The binder, a nanobody (VHH), covers a surface of a BrnT family toxin from Verrucomicrobiota made up of strands, neighbouring loops and a helix near the C-terminus. Aliphatic and aromatic side chains lie there among charged ones, and the starting design reaches them through all three CDRs.

Target sequence: MEFDWINSPAGLGDLTPREVEETFEDPFSIRLLPELDDSSDARYFILGRAVSGKLLFTVFWTDGKRYRIIQSRVMTEAEAGFYERKNAELNN

Starting nanobody: QVQLVESGGGLVQAGDSLRLSCAASGRTSGIQSMAWFRQAPGKEREFVAAIRLIGGSTYYADSVRGRFTISKDNAKNTVNLRMNSLKSEDTAIYYCAALVPRISESTGEPSDTEYWGQGTQVTVSS

Predicted starting complex, target first:
Amino acid sequence: MEFDWINSPAGLGDLTPREVEETFEDPFSIRLLPELDDSSDARYFILGRAVSGKLLFTVFWTDGKRYRIIQSRVMTEAEAGFYERKNAELNN
Amino acid sequence: QVQLVESGGGLVQAGDSLRLSCAASGRTSGIQSMAWFRQAPGKEREFVAAIRLIGGSTYYADSVRGRFTISKDNAKNTVNLRMNSLKSEDTAIYYCAALVPRISESTGEPSDTEYWGQGTQVTVSS
């Protein structure tokens, strides 16, 4: 997994690149597609937990080998609820 | 935008082993999990095995536990089902399925999309 930070999202706020990368290593992470999947739109979303415990929502592009982070932020309440529900189902 | 193609089915004798493969193509980075289901004539489709692509957790129906093994191929978007000690009761069409979560950008509401393969016949004769 190779991250392209050259076109860095200046808008990470207080998040660090490493925290964002950690969420891709989260074994309970959830990758999502846009509801309306346009073939010209190569964006993906990921819900994942950083090592610190932060729950992050990240928008990214990938060709399967390289990953470009477009945006990352703390999950909303709805996103965190979905993350917890899906992982509770899998743990049962 | 995900396509699944099963292969490896056939006619075998009871006690034999068989390996099924499911190749995924398209937007495969969105696949959360892949699974095998089967349907015997006159019966409802039943769960066989599943694997979570992130983390690698595996799940099995009680009827196949200890005999069947689901695995993923790290080099490809392929999931395999190794079926050992086959019985006549294992005769069915085996279907590959993939679960793809989605999120509405306008509402923030998540949902799941299921993709299914065409199926591959497994016949176990005594």

Every structure and every change in binding described here is computed, not measured. Residues are numbered sequentially along each chain, without an antibody numbering scheme. Each design mutates the running best, initially the starting nanobody, and its mutations carry forward only if it takes that place.

## Design 1: Y59F + I103D

Binder Tyr59 in CDR2 hydrogen-bonds to the backbone of target Leu90. Binder Ile103 in CDR3 packs against target Phe45 and Phe57 and forms backbone hydrogen bonds with Leu33 and Glu35. For this variant, we'd expect binding to be far weaker than the running best's. No reliable pose emerges. A carboxylate among aromatic rings is probably costly, but Tyr59 loses its hydroxyl too, so the blame cannot be assigned.

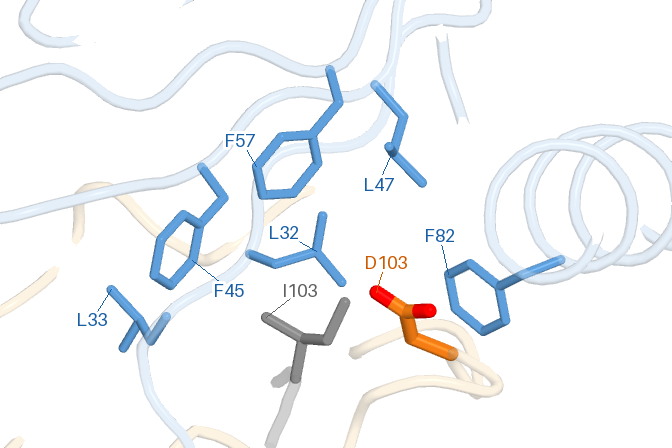
I103D laid onto the earlier design's pose, with the old side chain gray, the new one orange, and target residues including Phe45, Leu47 and Phe57 blue. Throughout, dashed lines are the polar contacts of just the one model drawn; the description keeps to bonds found in a majority of the models.

## Design 2: S104H

Binder Ser104 in CDR3 hydrogen-bonds to target Glu35. The predicted call on histidine here is that it reduces binding. The complex cannot be modelled with confidence, leaving no contacts to explain why.

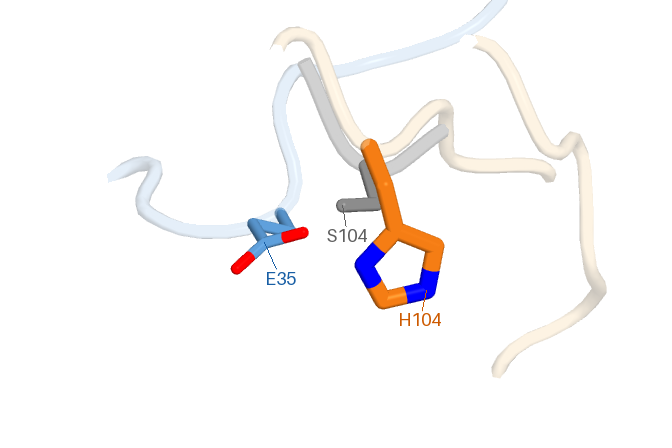
S104H beside target Glu35.

## Design 3: R27N + I54R

Binder Arg27 in CDR1 forms a salt bridge with target Asp37, packs on Leu33 and hydrogen-bonds to the Asp41 backbone. Binder Ile54 in CDR2 only grazes target Asp26, Pro27, Ser29 and Arg31. With both mutations, the nanobody is predicted to bind about as before, so neither is kept. Asn27 hardly reaches Asp37, and Arg54 packs against target Arg31 despite their like charges. A new hydrogen bond from binder Gln32 to target Lys86 may offset some of the cost.

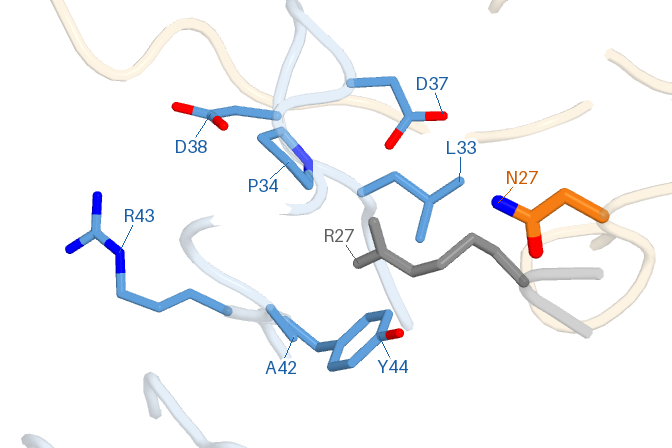
R27N with target Leu33, Asp37, Arg43 and Tyr44.

## Design 4: S104L

Leucine replaces binder Ser104, whose hydroxyl bonds to target Glu35. We'd expect binding on par with the running best's. Leu104 packs against Glu35 instead. Binder Glu105 trades its contacts with target Arg43 and Phe45 for ones with Glu35 and Leu36. The serine's hydrogen bond appears replaceable.

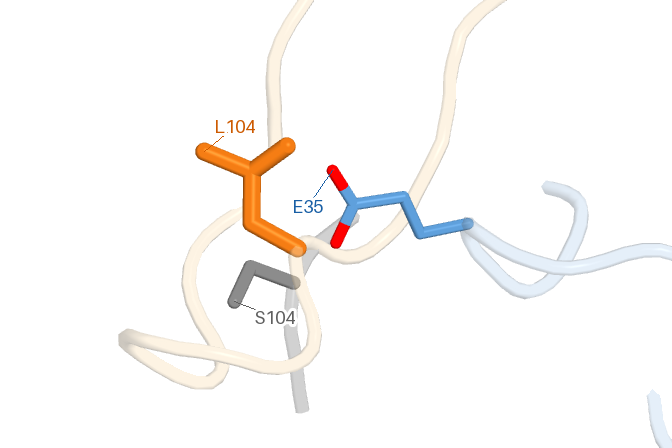
S104L next to target Glu35.

## Design 5: I103V

This mutation removes one carbon from binder Ile103, which rests on target Phe45 and Phe57. The prediction is reduced binding. The pose is too uncertain to read, but valine may be too short to cover those rings.

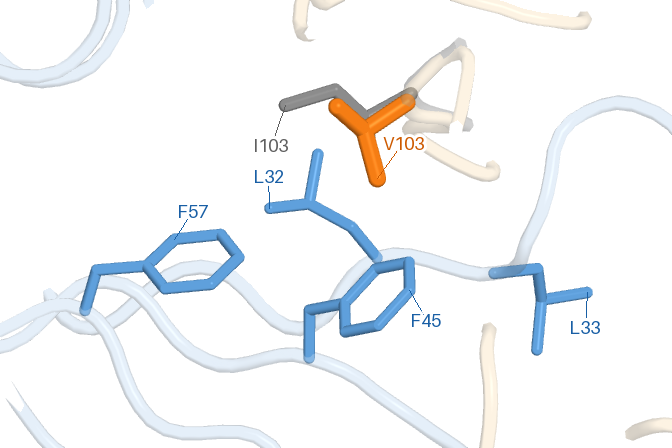
I103V among target Leu32, Leu33, Phe45 and Phe57.

## Design 6: I103Y

Tyrosine takes the place of binder Ile103 against target Phe45 and Phe57. Once it is adopted, the nanobody is predicted to bind more tightly, and this becomes the running best. Tyr103 keeps that packing and the backbone bonds to target Leu33 and Glu35. It also reaches target Leu32 and Glu79, hydrogen-bonding to the latter. The larger ring probably fills this mostly hydrophobic pocket better.

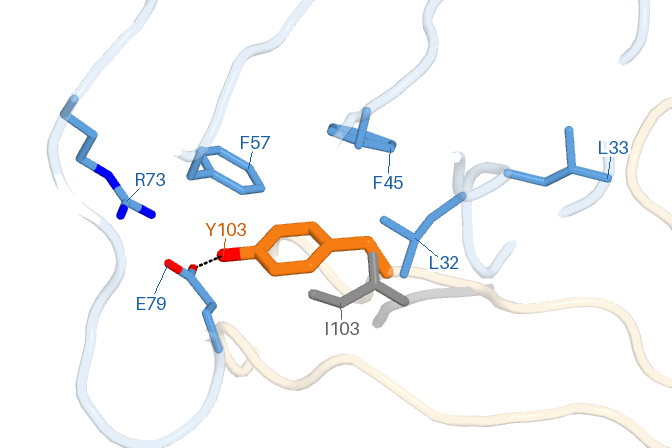
I103Y with target Leu32, Phe45, Phe57, Arg73 and Glu79.

## Design 7: P101R + S111A

In CDR3, binder Pro101 packs on target Ile30 and Leu32 and pairs its backbone with Leu33, while Ser111 just brushes target Phe82. We'd expect this variant to bind far more weakly than the running best. It yields no dependable pose. Replacing a rigid, nonpolar residue with a long, charged one on a hydrophobic patch is the likelier cause, though the mutations are not separated.

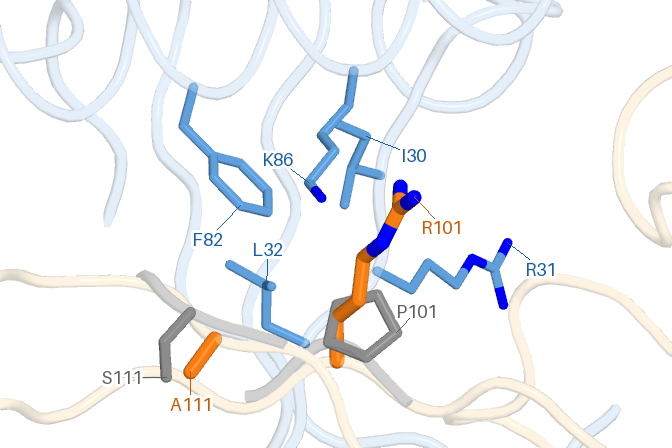
P101R + S111A with target Ile30, Leu32, Phe82 and Lys86.

## Design 8: S29F + G30A

In the running best's CDR1, Ser29 has no consistent contact with the target, and Gly30 only skims target Leu33. The predicted call is that the pair enhances binding, and both mutations carry forward. Phe29 packs on target Arg31, Tyr44, Phe60 and Tyr67, with a backbone hydrogen bond to Arg31. Ala30 packs on target Arg31, Leu32, Leu33 and Tyr44. Binder Arg27 gives up its Asp37 salt bridge for hydrogen bonds to target Tyr44 and the Arg43 backbone. Burying more nonpolar surface probably explains the gain, which belongs to the pair together.

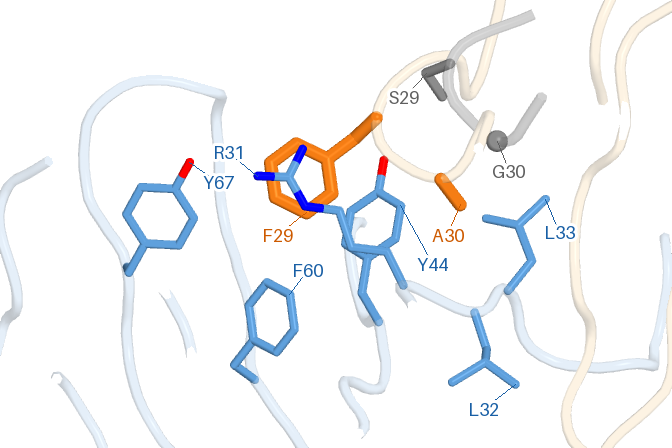
S29F + G30A against target Arg31, Leu33, Tyr44, Phe60 and Tyr67.

## Design 9: Y103F + S104D

Binder Tyr103 fills its pocket and hydrogen-bonds to target Glu79, while Ser104 bonds to and packs on target Glu35. With this pair, predicted binding stays about the same, as does the running best. Both side-chain hydrogen bonds go, but Phe103 retains the ring's packing and Asp104 still rests on Glu35. This suggests that the ring at 103 matters more than its hydroxyl.

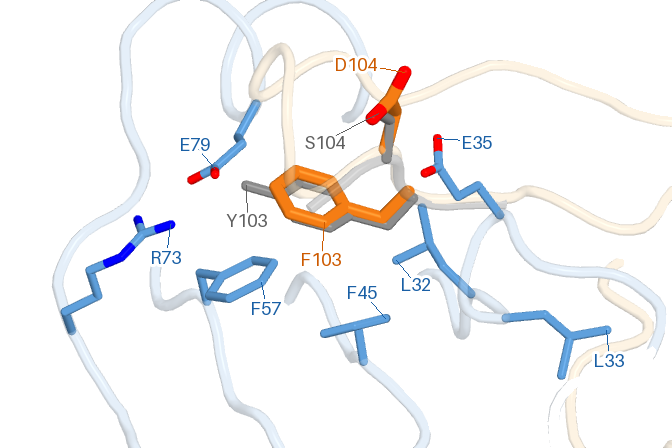
Y103F + S104D with target Glu35, Phe45, Phe57 and Glu79.

## Design 10: S111M

Binder Ser111 has only a glancing contact with target Phe82. For the methionine variant, we'd expect binding to match the running best's. Met111 gets no better hold on Phe82, so its extra length seems to go unused.

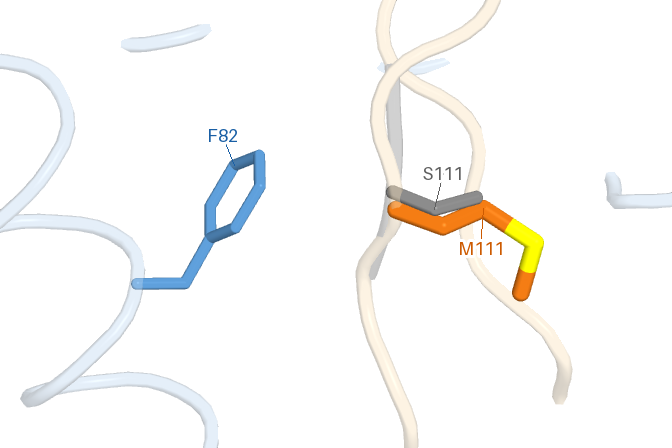
S111M near target Phe82.

## Design 11: Y103W

Tryptophan replaces binder Tyr103, which packs on target Leu32, Phe45, Phe57 and Glu79. The predicted call is essentially no change, so tyrosine stays. Trp103 keeps the hydrophobic contacts and a hydrogen bond to Glu79, although it no longer packs on that glutamate, and binder Glu105 comes off Phe45. The pocket seems to accept a larger aromatic without rewarding it.

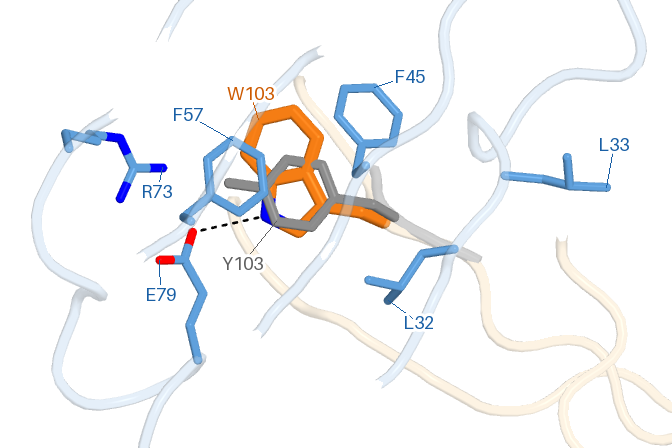
Y103W among target Leu32, Phe45, Phe57 and Glu79.

## Design 12: Y103V

Valine replaces the binder's Tyr103 ring in the same pocket. The nanobody is then predicted to bind far more loosely. Val103 keeps the backbone bonds and touches target Phe45, but loses Leu32, Phe57 and Glu79. Binder Phe29 also loses its backbone bond to target Arg31. As with I103V, an underfilled pocket is the likely reason, and backbone pairing does not appear to make up for it.

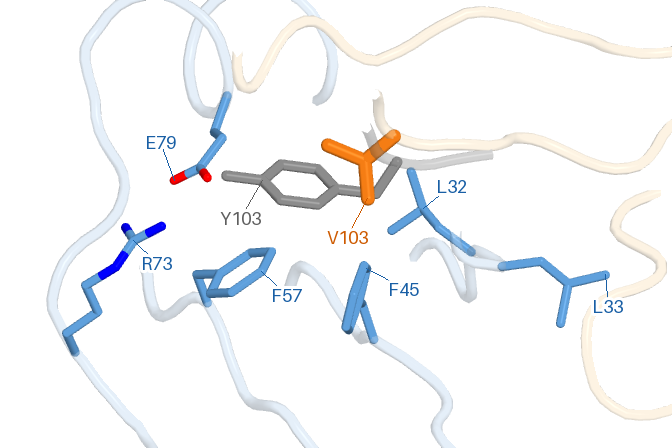
Y103V with target Leu32, Phe45, Phe57 and Glu79.

## Design 13: P101Q

Binder Pro101 now packs on target Ile30, Leu32 and Phe82 and pairs with the Leu33 backbone. With glutamine, we'd expect weaker binding than the running best's. Gln101 keeps these contacts, yet binder Ala30 loses its packing on target Arg31 and Leu32, and binder Arg102 its bond to the Glu35 backbone. Proline may help by holding the loop in shape, which would also fit the result with arginine here.

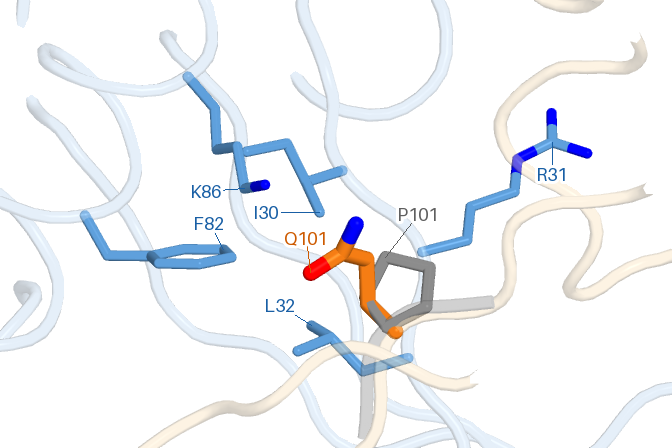
P101Q beside target Ile30, Leu32 and Phe82.

## Design 14: I54M

Binder Ile54 packs on target Pro27 and Arg31 in the running best. Methionine is predicted to make no real difference and is not kept. Met54 touches only Pro27, while binder Gln32 gains a hydrogen bond to target Lys86. Together with design 3, this suggests a tolerant position.

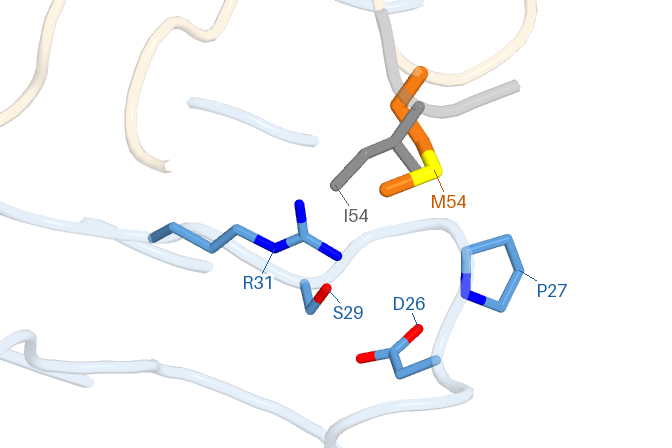
I54M near target Asp26, Pro27, Ser29 and Arg31.

## Design 15: S111Y

Tyrosine replaces binder Ser111, which scarcely meets target Phe82. With it, the nanobody is predicted to bind more tightly, making this the running best. Tyr111 engages target Glu35, packing against it and forming a hydrogen bond. Binder Pro110 gains contact with target Glu79, while binder Arg102 stops packing on Glu35. A long side chain with a polar tip probably suits this spot, since methionine finds no such partner.

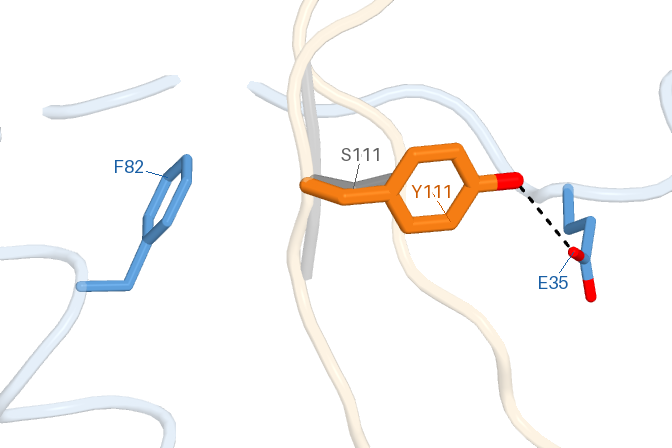
S111Y with target Glu35 and Phe82.

## Design 16: S104N + E105P

Binder Ser104 bonds to and packs on target Glu35, and binder Glu105 forms a salt bridge with target Arg43 and packs on Phe45. We'd expect this variant to bind more weakly than the running best. Asn104 preserves the serine's contacts, but Pro105 makes no lasting ones. Glu105 lost the same partners in design 4 at no net cost, though it found others there. Proline's lack of substitute contacts, or its backbone constraint, may be responsible, but neither mutation is tested alone.

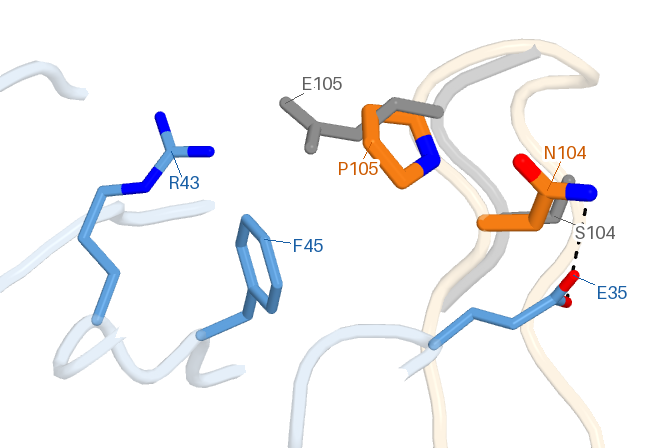
S104N + E105P with target Glu35, Arg43 and Phe45.

## Design 17: Q32L + R102Y

Binder Gln32 in CDR1 now only brushes target Ile30. Binder Arg102 in CDR3 packs on target Leu33 and hydrogen-bonds to the backbone of Pro34 and Glu35. The predicted call is enhanced binding, and both mutations carry forward. The binder's Leu32 packs on target Leu90, and Tyr102 keeps only the Leu33 contact. Binder Arg52 gains packing on target Phe28 and bonds to the backbone of Phe28 and Ser29, while binder Arg27 loses its bonds to Arg43 and Tyr44. Closer packing around Leu90 and Phe28 may outweigh the lost hydrogen bonds, but neither mutation can be credited alone.

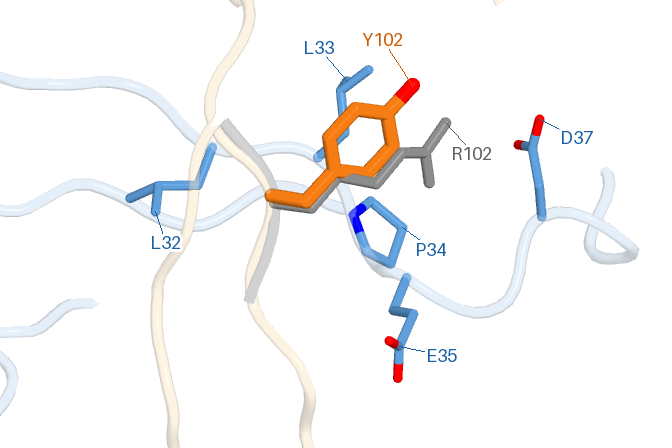
R102Y with target Leu33, Pro34, Glu35 and Asp37.

## Design 18: Y59N + S104D

Binder Tyr59 packs on target Leu90 and Asn91 and bonds to the Leu90 backbone, while binder Ser104 bonds to target Glu35. With this pair, the nanobody is predicted to bind much as before, so neither is kept. Asn59 hydrogen-bonds to target Asn92 instead, and Asp104 packs on Glu35 despite the like charge. Both positions seem to have some latitude.

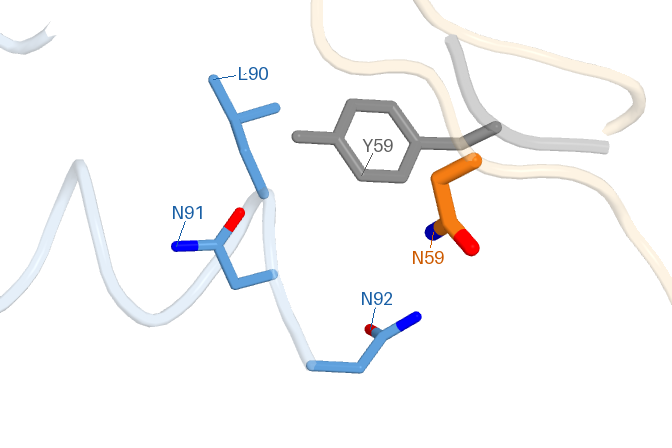
Y59N beside target Leu90, Asn91 and Asn92.

## What the target wants

The best design overall is design 17, carrying S29F + G30A + Q32L + R102Y + I103Y + S111Y. Its modelled interface is confident, and it is predicted to bind far more strongly than the starting nanobody.

Final nanobody: QVQLVESGGGLVQAGDSLRLSCAASGRTFAILSMAWFRQAPGKEREFVAAIRLIGGSTYYADSVRGRFTISKDNAKNTVNLRMNSLKSEDTAIYYCAALVPYYSESTGEPYDTEYWGQGTQVTVSS

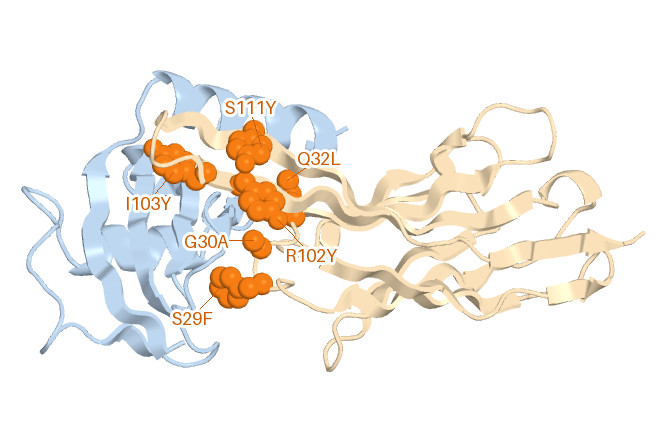
The whole final complex, with the target pale blue, the binder pale orange and the side chains that differ from the start as orange spheres.

The predictions favor a CDR3 that pairs its backbone with target Leu33 and Glu35 and sets an aromatic side chain at binder position 103 against target Leu32, Phe45 and Phe57. Tyrosine and tryptophan do about equally well there, as does phenylalanine alongside S104D. They also favor proline at binder position 101, over target Ile30, Leu32 and Phe82, and tyrosine at 111, against target Glu35.

In CDR1, they favor Phe29 with Ala30, covering target Arg31, Leu33, Tyr44, Phe60 and Tyr67. The binder's Leu32, on target Leu90, and Tyr102, on target Leu33, are likewise supported only as a pair. Binder Arg52 holds the target's Pro27 to Ser29 backbone and Asn87 but is never varied. Salt bridges join binder Arg27, Glu105 and Asp112 to target Asp37, Arg43 and Lys86, although the first two can be lost without a net predicted cost. Binder positions 54, 59 and 104 allow some variation.

The predictions argue against valine at binder position 103, glutamine at 101 and histidine at 104. Aspartate at 103, arginine at 101 and proline at 105 are also best avoided, though each is seen only alongside another mutation.